# Mutating an antibody against a DUF4399 protein

The target is a bacterial DUF4399 domain-containing protein, or possibly one domain of it. The site is a proline- and glycine-rich loop together with neighboring strands and loops.

Target sequence: MAACSGEPAARAVILQPADGDTLGTEVRVVLGAEGVEVVAADGQRVAGRGHHHLFIDTDPTPPGAPIPAGVPGIVHLGTGVGEWTASGLAPGEHRIIAVLAYGDHTPMEGVATDTVRVVVR

Starting antibody Fv: VH: EVQLVESGAEVKKPGSSVKVSCKASGGSFSYYLYSWVRQAPGQGLEWMGGIIPITGKTNYAQKFQGRVTITADRSTSTVYMELSGLRSEDTAVYYCARLGFGDSDDDEDLWGRGTLVTVSS VL: QSVLTQPPSASGTPGQRVTISCSGSSSNIGIYDVYWYQQLPGTAPKLLIYRNNNRPSGVPDRFSGSKSGTSASLAISGLRSEDEADYYCATWDRKTPTVVFGGGTKLTVL

A model of the two together, with the target as the first chain:
């Protein structure tokens, strides 16, 4: 056989919510990954392995350095889960950006982010 | 397990400065927000400021702006707080803390045991 | 004056339920999650409730938190003498922009 079709570009994916959704005060975020194996953070940089982060109403930090922890609007999903529920969001528009990072929390090079905008009522 | 250990108690004269250290052991250091929180005798908790060691970015409560300097030494996993122009009102227990205000599925809040700084003539 | 307002004291008898309020504003509790700390006499504060209503491992389920609008509440059911402590709410404030603590509530168990 010819090789399988070309591999999809590596990227983070926000499966829920959809861009433009109107939601209640609890926003369930469901995440996927294409071209990346999602694993628990282990402090290591391993090609093709990472874990999810979310930036809620804040810009992603510059690449090349670990994503800060303990900062409002920055969510670390270091156990390798692909789901998180934001609660307490004010009514109005919110932006959610999904970023995959290596086990050392540095954003993965060549892995696209994903962004949705939602309205909380 | 991650622990935060502050330097020992100090007695200072009015008008002098104090520099308290906080060593983090175990776990990652560089990307967490580290805070200094003080508590005067019989009083509540008062956040003074914090630092993200990997970026060196600091944030200070307005009350302490101009008197407090927070620094980090990544090679020793140590955060420092220096308070200048000491007055008797600065007598307090000074805590080093890693406050979990960024959301994470695997992080916990950490506090040192505190160190007493006494300002007396 | 604390940015977050708590009653300075609360009391109850063993077995009863007590609540401690924390009032803030649209620049803090209205947009950020609330954290509760327990401080036993002579000790550092200990995280009791995180992200409004979650308990860390080891915190009994008789401690619960809630948030509505610009206010938060800590509830302690089945009150015990070891619950006698100071309790602080905390969150981020966008305007200052800093971490802010409530003034604290001294809980007495009668």
């Amino acid at each position: 056989m010819a090789a399988c079709s070309g591999e999809p570009a590596a990227r983070a994916v926000i499966l829920q919510p959809a861009d433009g959704d109107t939601l209640g005060t609890e926003v369930r975020v469901v995440l996927g990954a294409e071209g990346v194996e999602v694993v628990a953070a282990d402090g290591q940089r391993v090609a093709g392995r990472g874990h999810h982060h979310l930036f809620i109403d804040t810009d992603p930090t510059p690449p090349g350095a670990p994503i800060p922890a303990g900062v409002p609007g920055i969510v670390h999903l270091g156990t390798g889960v692909g789901e998180w529920t934001a609660s307490g969001l004010a009514p109005g528009e919110h932006r959610i950006i999904a970023v995959l990072a290596y086990g050392d929390h540095t954003p993965m090079e060549g892995v696209a982010t994903d962004t949705v905008r939602v309205v909380v009522r | 397990e991650v622990q935060l250990v502050e330097s020992g108690a100090e007695v200072k004269k009015p008008g002098s400065s104090v520099k308290v250290s906080c060593k983090a052991s175990g776990g990652s250091f560089s990307y967490y927000l580290y805070s200094w929180v003080r508590q005067a005798p019989g009083q509540g908790l008062e956040w003074m400021g914090g630092i993200i060691p990997i970026t060196g970015k600091t944030n200070y409560a307005q009350k302490f702006q101009g008197r407090v300097t927070i620094t980090a030494d990544r090679s020793t996993s140590t955060v420092y707080m220096e308070l200048s122009g000491l007055r008797s009102e600065d007598t307090a227990v000074y805590y080093c803390a890693r406050l979990g205000f960024g959301d994470s599925d695997d992080d916990e809040d950490l506090w040192g045991r505190g160190t007493l700084v006494t300002v007396s003539s | 004056q604390s940015v977050l307002t708590q009653p300075p004291s609360a009391s109850g008898t063993p077995g009863q339920r007590v609540t401690i309020s924390c009032s803030g504003s649209s620049s803090n509790i209205g947009i950020y999650d609330v954290y509760w700390y327990q401080q036993l006499p002579g000790t550092a504060p200990k995280l009791l409730i995180y992200r409004n209503n979650n308990r860390p491992s080891g915190v009994p389920d008789r401690f619960s938190g809630s948030k509505s609008g610009t206010s938060a509440s800590l509830a302690i059911s089945g009150l015990r003498s070891e619950d006698e402590a100071d309790y602080y709410c905390a969150t981020w404030d966008r305007k200052t922009p800093t971490v802010v603590f409530g003034g604290g509530t001294k809980l007495t168990v009668l």

HC and LC mark the antibody's heavy and light chains, each numbered sequentially; residues without either label belong to the target. All structures and effects on binding are a model's presumably reasonable guesses, not measurements. Each variant is compared with the baseline, the best design so far.

## LC I31F/W92L

What does LC I31F/W92L do?

Prediction: Computed binding drops sharply. LC Ile31 only grazes Gly88 and Ala90, while LC Trp92 rests against Pro72. Losing an aromatic face against proline could be costly, but the variant has no reliable pose, and neither mutation is isolated.

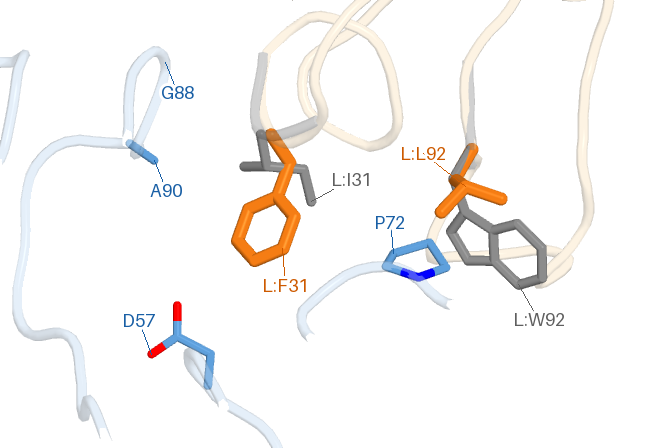
LC I31F/W92L is overlaid on the earlier pose near Pro72, Gly88 and Ala90, with old side chains gray, new ones orange and target residues blue. Only one of the repeated predictions is pictured each time, with dashes for its possible hydrogen bonds; a bond that most other predictions lack is treated as absent in the text.

## HC L33A/D105Y

How does HC L33A/D105Y fare?

Prediction: It is strongly disfavored by the calculation. In the baseline, HC Leu33 touches Gly70, and HC Asp105 hydrogen-bonds with His76, Gly78 and Thr79. Tyrosine may be too bulky for that polar network, though the model cannot place this variant confidently.

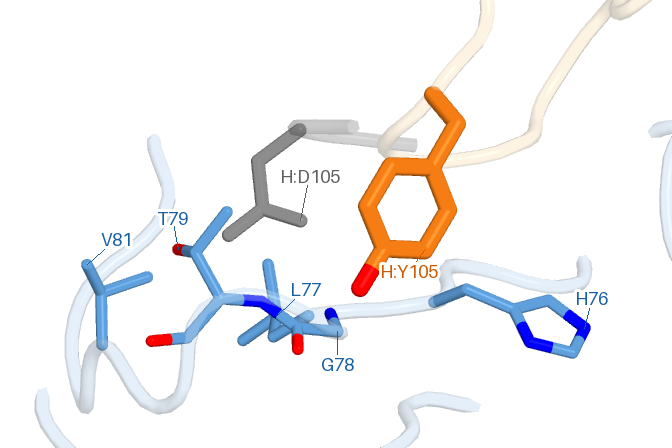
HC D105Y is overlaid on the earlier pose beside His76 through Thr79 and Val81.

## HC Y31I/D103E

What follows from HC Y31I/D103E?

Prediction: The pair is predicted to strengthen binding and becomes the baseline. HC Ile31 keeps tyrosine's backbone bond to Ala69 and its packing on Pro66 and His105, but gives up the His105 hydrogen bond and contact with Ile67, Pro68 and His76. HC Glu103 retains His76 and Trp84, trading a backbone bond to Ile74 for packing on Val75. Its extra length may suit this strand, but either mutation could be responsible.

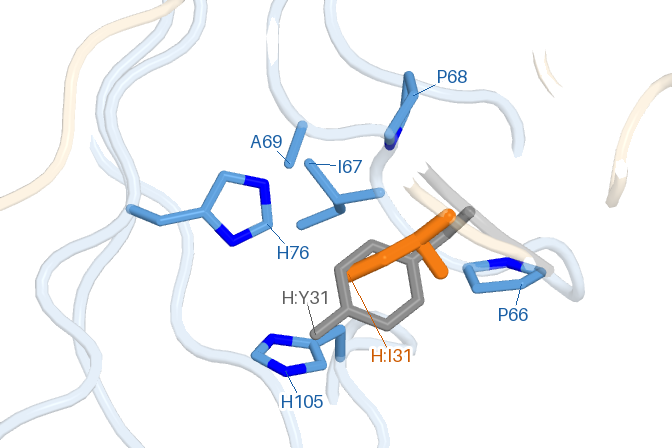
HC Y31I is shown with Pro66 through Ala69, His76 and His105.

## LC I31R

Does LC I31R change anything?

Prediction: Computed binding stays about level, so the baseline stands. Isoleucine brushes Gly88 and Ala90, whereas arginine finds no lasting partner. Those glancing contacts apparently matter little.

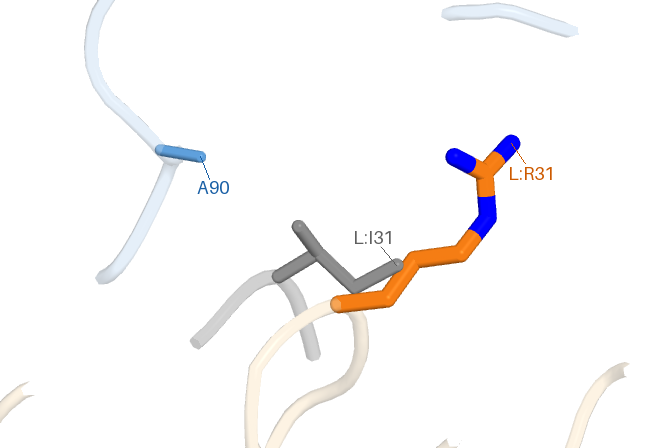
LC I31R is shown near Ala90.

## HC L99Y

What is the effect of HC L99Y?

Prediction: It is predicted to weaken binding. Both side chains merely skim Gly70, so the contacts do not explain the loss. The larger ring might disturb the antibody's own loop packing.

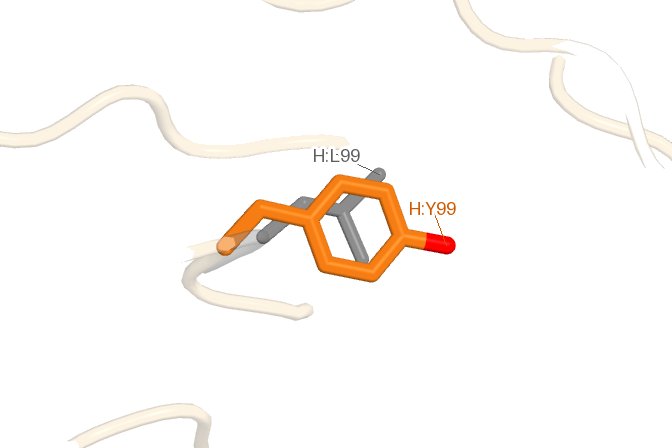
HC L99Y is shown with no target residue close enough to draw.

## HC I31M with LC Y32S

Where does HC I31M with LC Y32S rank?

Prediction: It ranks alongside the baseline and is not kept. HC Met31 reproduces isoleucine's contacts with Pro66, Ala69 and His105. LC Ser32 loses tyrosine's contact with Pro72, and LC Asn52 loses its hydrogen bond to Ser87. Both seem dispensable, unless methionine compensates.

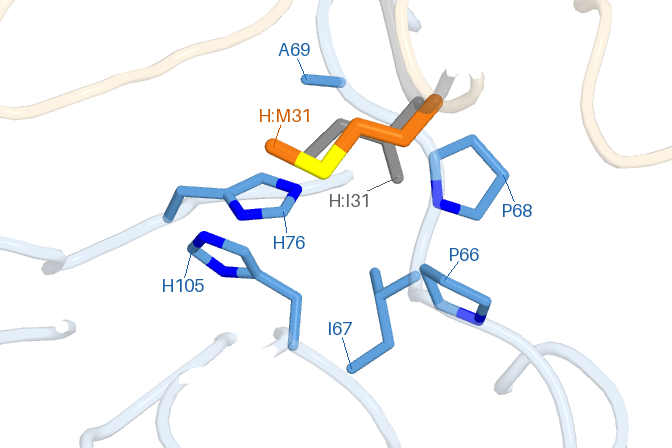
HC I31M is shown with Pro66 through Ala69, His76 and His105.

## HC T55Y

What happens with HC T55Y?

Prediction: Computed binding goes up, giving a new baseline. Threonine has no steady partner, but tyrosine reaches Pro68 and hydrogen-bonds to the Pro66 backbone. That reach plausibly outweighs the lost contacts of HC Leu33 with Gly70 and LC Asn52 with Ser87.

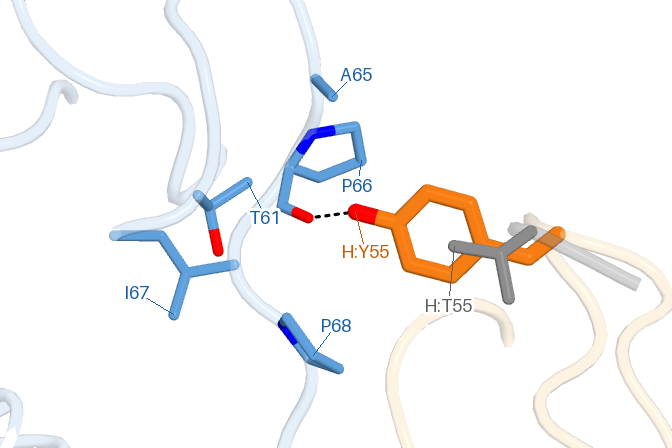
HC T55Y is shown with Thr61 and Ala65 through Pro68.

## LC K95S

Does LC K95S move computed binding?

Prediction: Hardly at all, and the baseline remains. Neither lysine nor serine steadily touches the target, which probably explains why removing the charge matters so little.

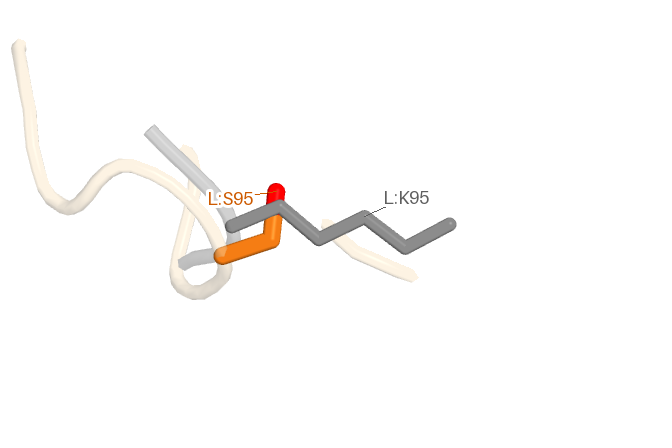
LC K95S is shown with no target residue within drawing range.

## HC L33Y with LC D33N

How does HC L33Y with LC D33N compare?

Prediction: This variant is favored by the calculation and becomes the baseline. HC Tyr33 keeps the Ala69 backbone bond and restores packing on Gly70, although HC Tyr55 leaves Pro68. LC Asn33 sheds a negative charge and grazes Gly88 as well as Ser87. A flat ring may suit glycine's exposed backbone, but the credit cannot be divided.

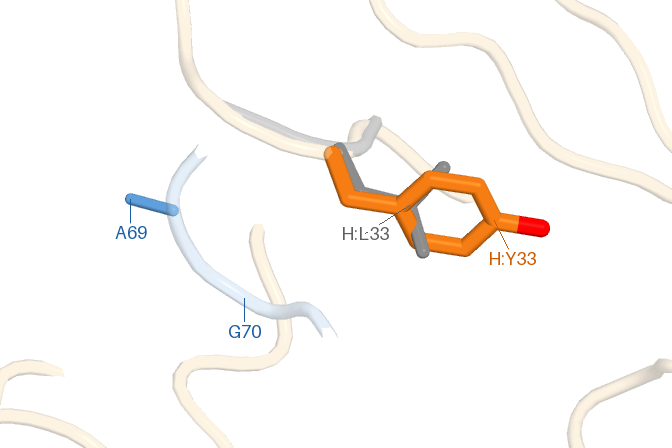
HC L33Y is shown beside Ala69 and Gly70.

## HC G100E with LC I31R

What comes of HC G100E with LC I31R?

Prediction: Computed binding is essentially unchanged, and neither mutation is kept. HC Glu100 only brushes Ala69 and Gly70, and LC Arg31 loses isoleucine's faint touch on Ala90. HC Tyr55 regains Pro68 and HC Gly102 bonds to Gly70, while HC Ser104 loses its bond to His76. These shifts may cancel.

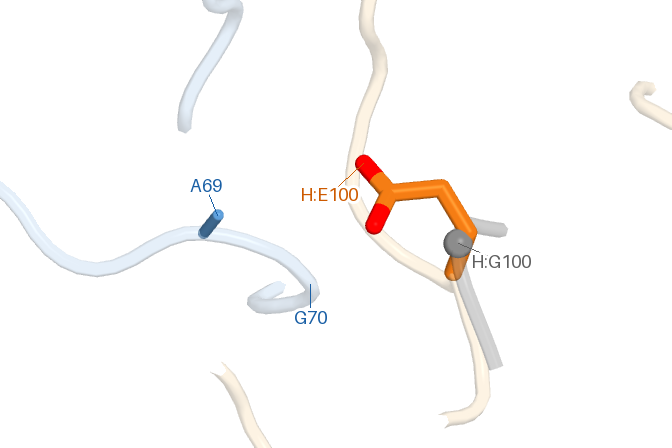
HC G100E is shown near Ala69 and Gly70.

## HC Y32F/G100E

What about HC Y32F/G100E?

Prediction: The calculation shows no real preference, so the baseline holds. HC Phe32 lies against Ala69 as tyrosine does, and HC Glu100, like glycine, only skims Gly70. The bond from HC Ser104 to His76 again disappears without evident cost.

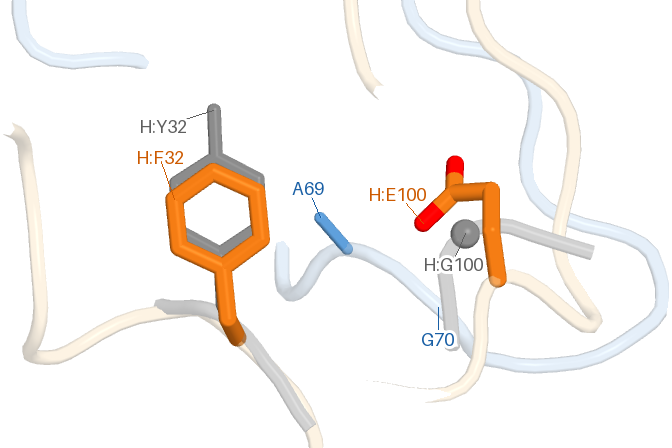
HC Y32F/G100E is shown with Ala69 and Gly70.

## HC Y55F/D105E

What does HC Y55F/D105E do to the design?

Prediction: The variant is predicted to bind worse. HC Phe55 packs on Ala65 and Pro68 but lacks the hydroxyl to bond with Pro66. HC Glu105 holds Thr79 yet loses aspartate's bonds to His76 and Gly78 and its packing on Leu77 and Val81. Glutamate may be too long for this turn, though both mutations remove hydrogen bonds.

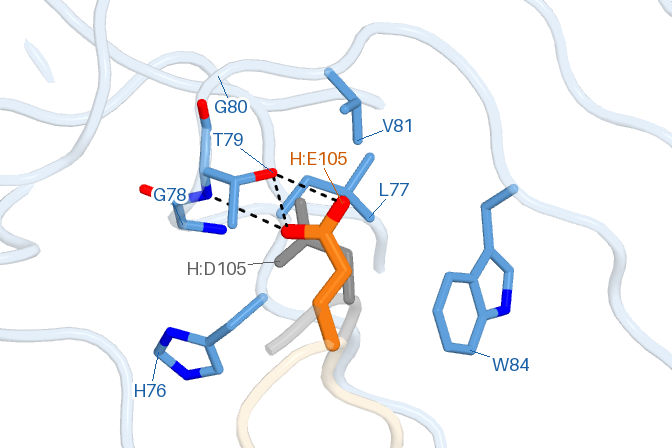
HC D105E is shown with His76 through Val81 and Trp84.

## HC Y32F

How does HC Y32F fare alone?

Prediction: It ranks about even and is not adopted. The ring still packs on Ala69, while HC Ser104 again lets go of His76. The hydroxyl of HC Tyr32 appears unnecessary.

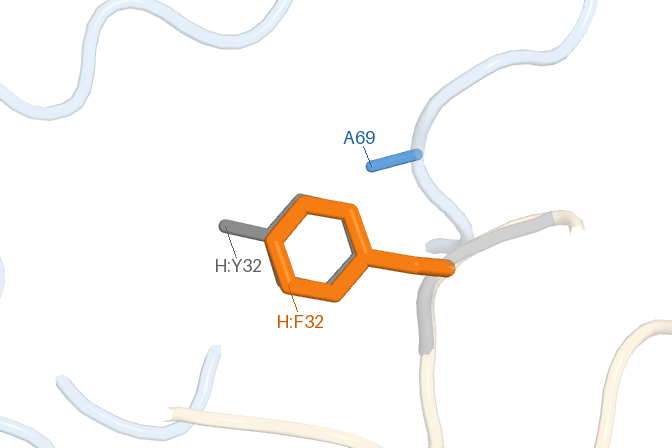
HC Y32F is shown beside Ala69.

## LC I31R

What does LC I31R do on the present baseline?

Prediction: It leaves computed binding much the same and is set aside. Arginine gives up a marginal contact with Ala90 and forms no stable replacement, as fits a peripheral position.

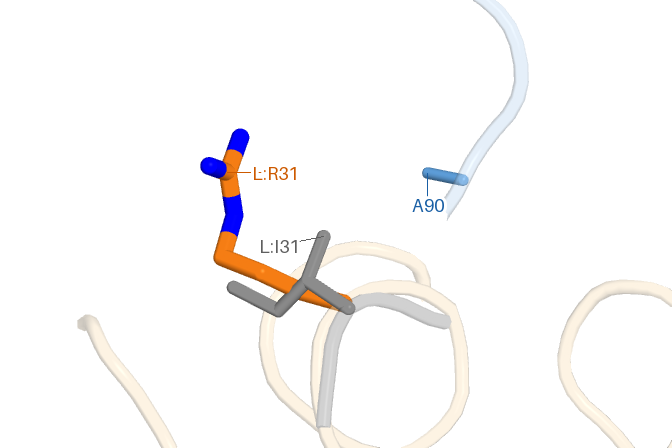
LC I31R is shown with Ala90.

## HC I52L/D105K

Which way does HC I52L/D105K go?

Prediction: Computed binding goes far down. HC Leu52 preserves packing on Pro68, but HC Lys105 loses all of aspartate's contacts. HC Glu103 swaps its His76 bond for one to Trp84, LC Arg51 leaves Trp84, and HC Tyr33 leaves Gly70. Lysine is the likelier cause, since a long, positive side chain cannot accept hydrogen bonds from backbone amides as aspartate can.

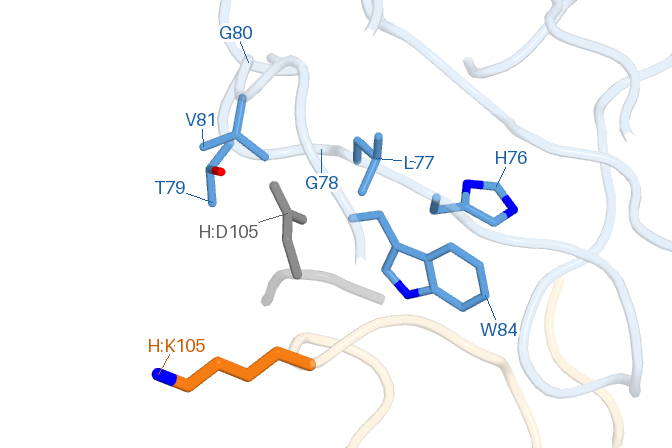
HC D105K is shown with His76 through Val81 and Trp84.

## HC L99I with LC W92L

What results from HC L99I with LC W92L?

Prediction: It ranks far worse. HC Ile99 loses a slight touch on Gly70. LC Leu92 and LC Tyr32 both lose Pro72, and LC Lys67 loses its bond to Gly88, although HC Tyr55 regains Pro68. Both variants containing LC W92L fare very poorly, which implicates the tryptophan without isolating it.

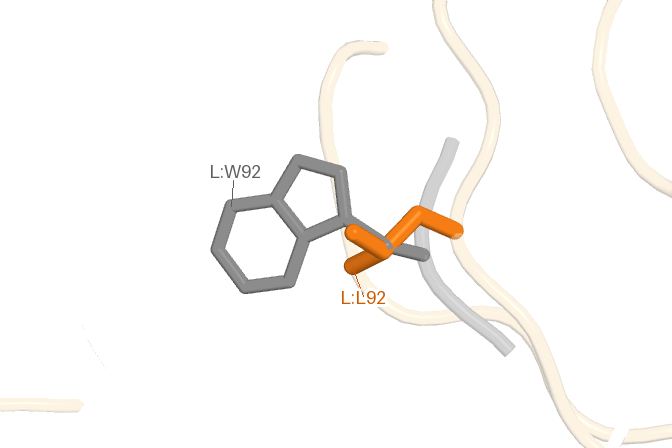
LC W92L is shown with the old binder overlaid on the new pose and no target residue close enough to draw.

## What the predictions favor

The best design carries HC Y31I/L33Y/T55Y/D103E and LC D33N. It has a confidently modelled interface and is predicted to bind far better than the start.

Final sequence: VH: EVQLVESGAEVKKPGSSVKVSCKASGGSFSIYYYSWVRQAPGQGLEWMGGIIPIYGKTNYAQKFQGRVTITADRSTSTVYMELSGLRSEDTAVYYCARLGFGESDDDEDLWGRGTLVTVSS VL: QSVLTQPPSASGTPGQRVTISCSGSSSNIGIYNVYWYQQLPGTAPKLLIYRNNNRPSGVPDRFSGSKSGTSASLAISGLRSEDEADYYCATWDRKTPTVVFGGGTKLTVL

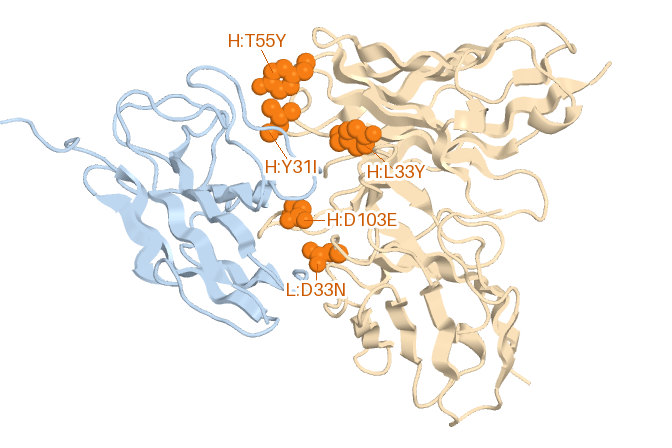
The final complex shows the target in pale blue, the antibody in pale orange and mutated side chains as orange spheres.

Along the target's Pro66 to Gly70 loop, the predictions favor hydrophobic packing combined with backbone hydrogen bonds. HC Ile31 and HC Tyr33 bond to Ala69, HC Ile52 and HC Ile54 cover the prolines, and HC Tyr55 reaches the Pro66 backbone. Methionine seems acceptable at HC position 31, and phenylalanine at HC position 32.

From His76 to Val81, they favor backbone pairing through HC Glu103 and HC Asp105, with the short aspartate carboxylate at the Gly78 and Thr79 turn. On the light chain, they favor the broad ring of LC Trp92 against Pro72, while LC Arg51 and LC Lys67 meet Trp84 and Gly88.

Avoid tyrosine at HC position 99. Replacing HC Asp105 or LC Trp92 also looks unfavorable, although each is changed only alongside another mutation. LC I31R and LC K95S, at or beyond the edge of the interface, offer no predicted gain.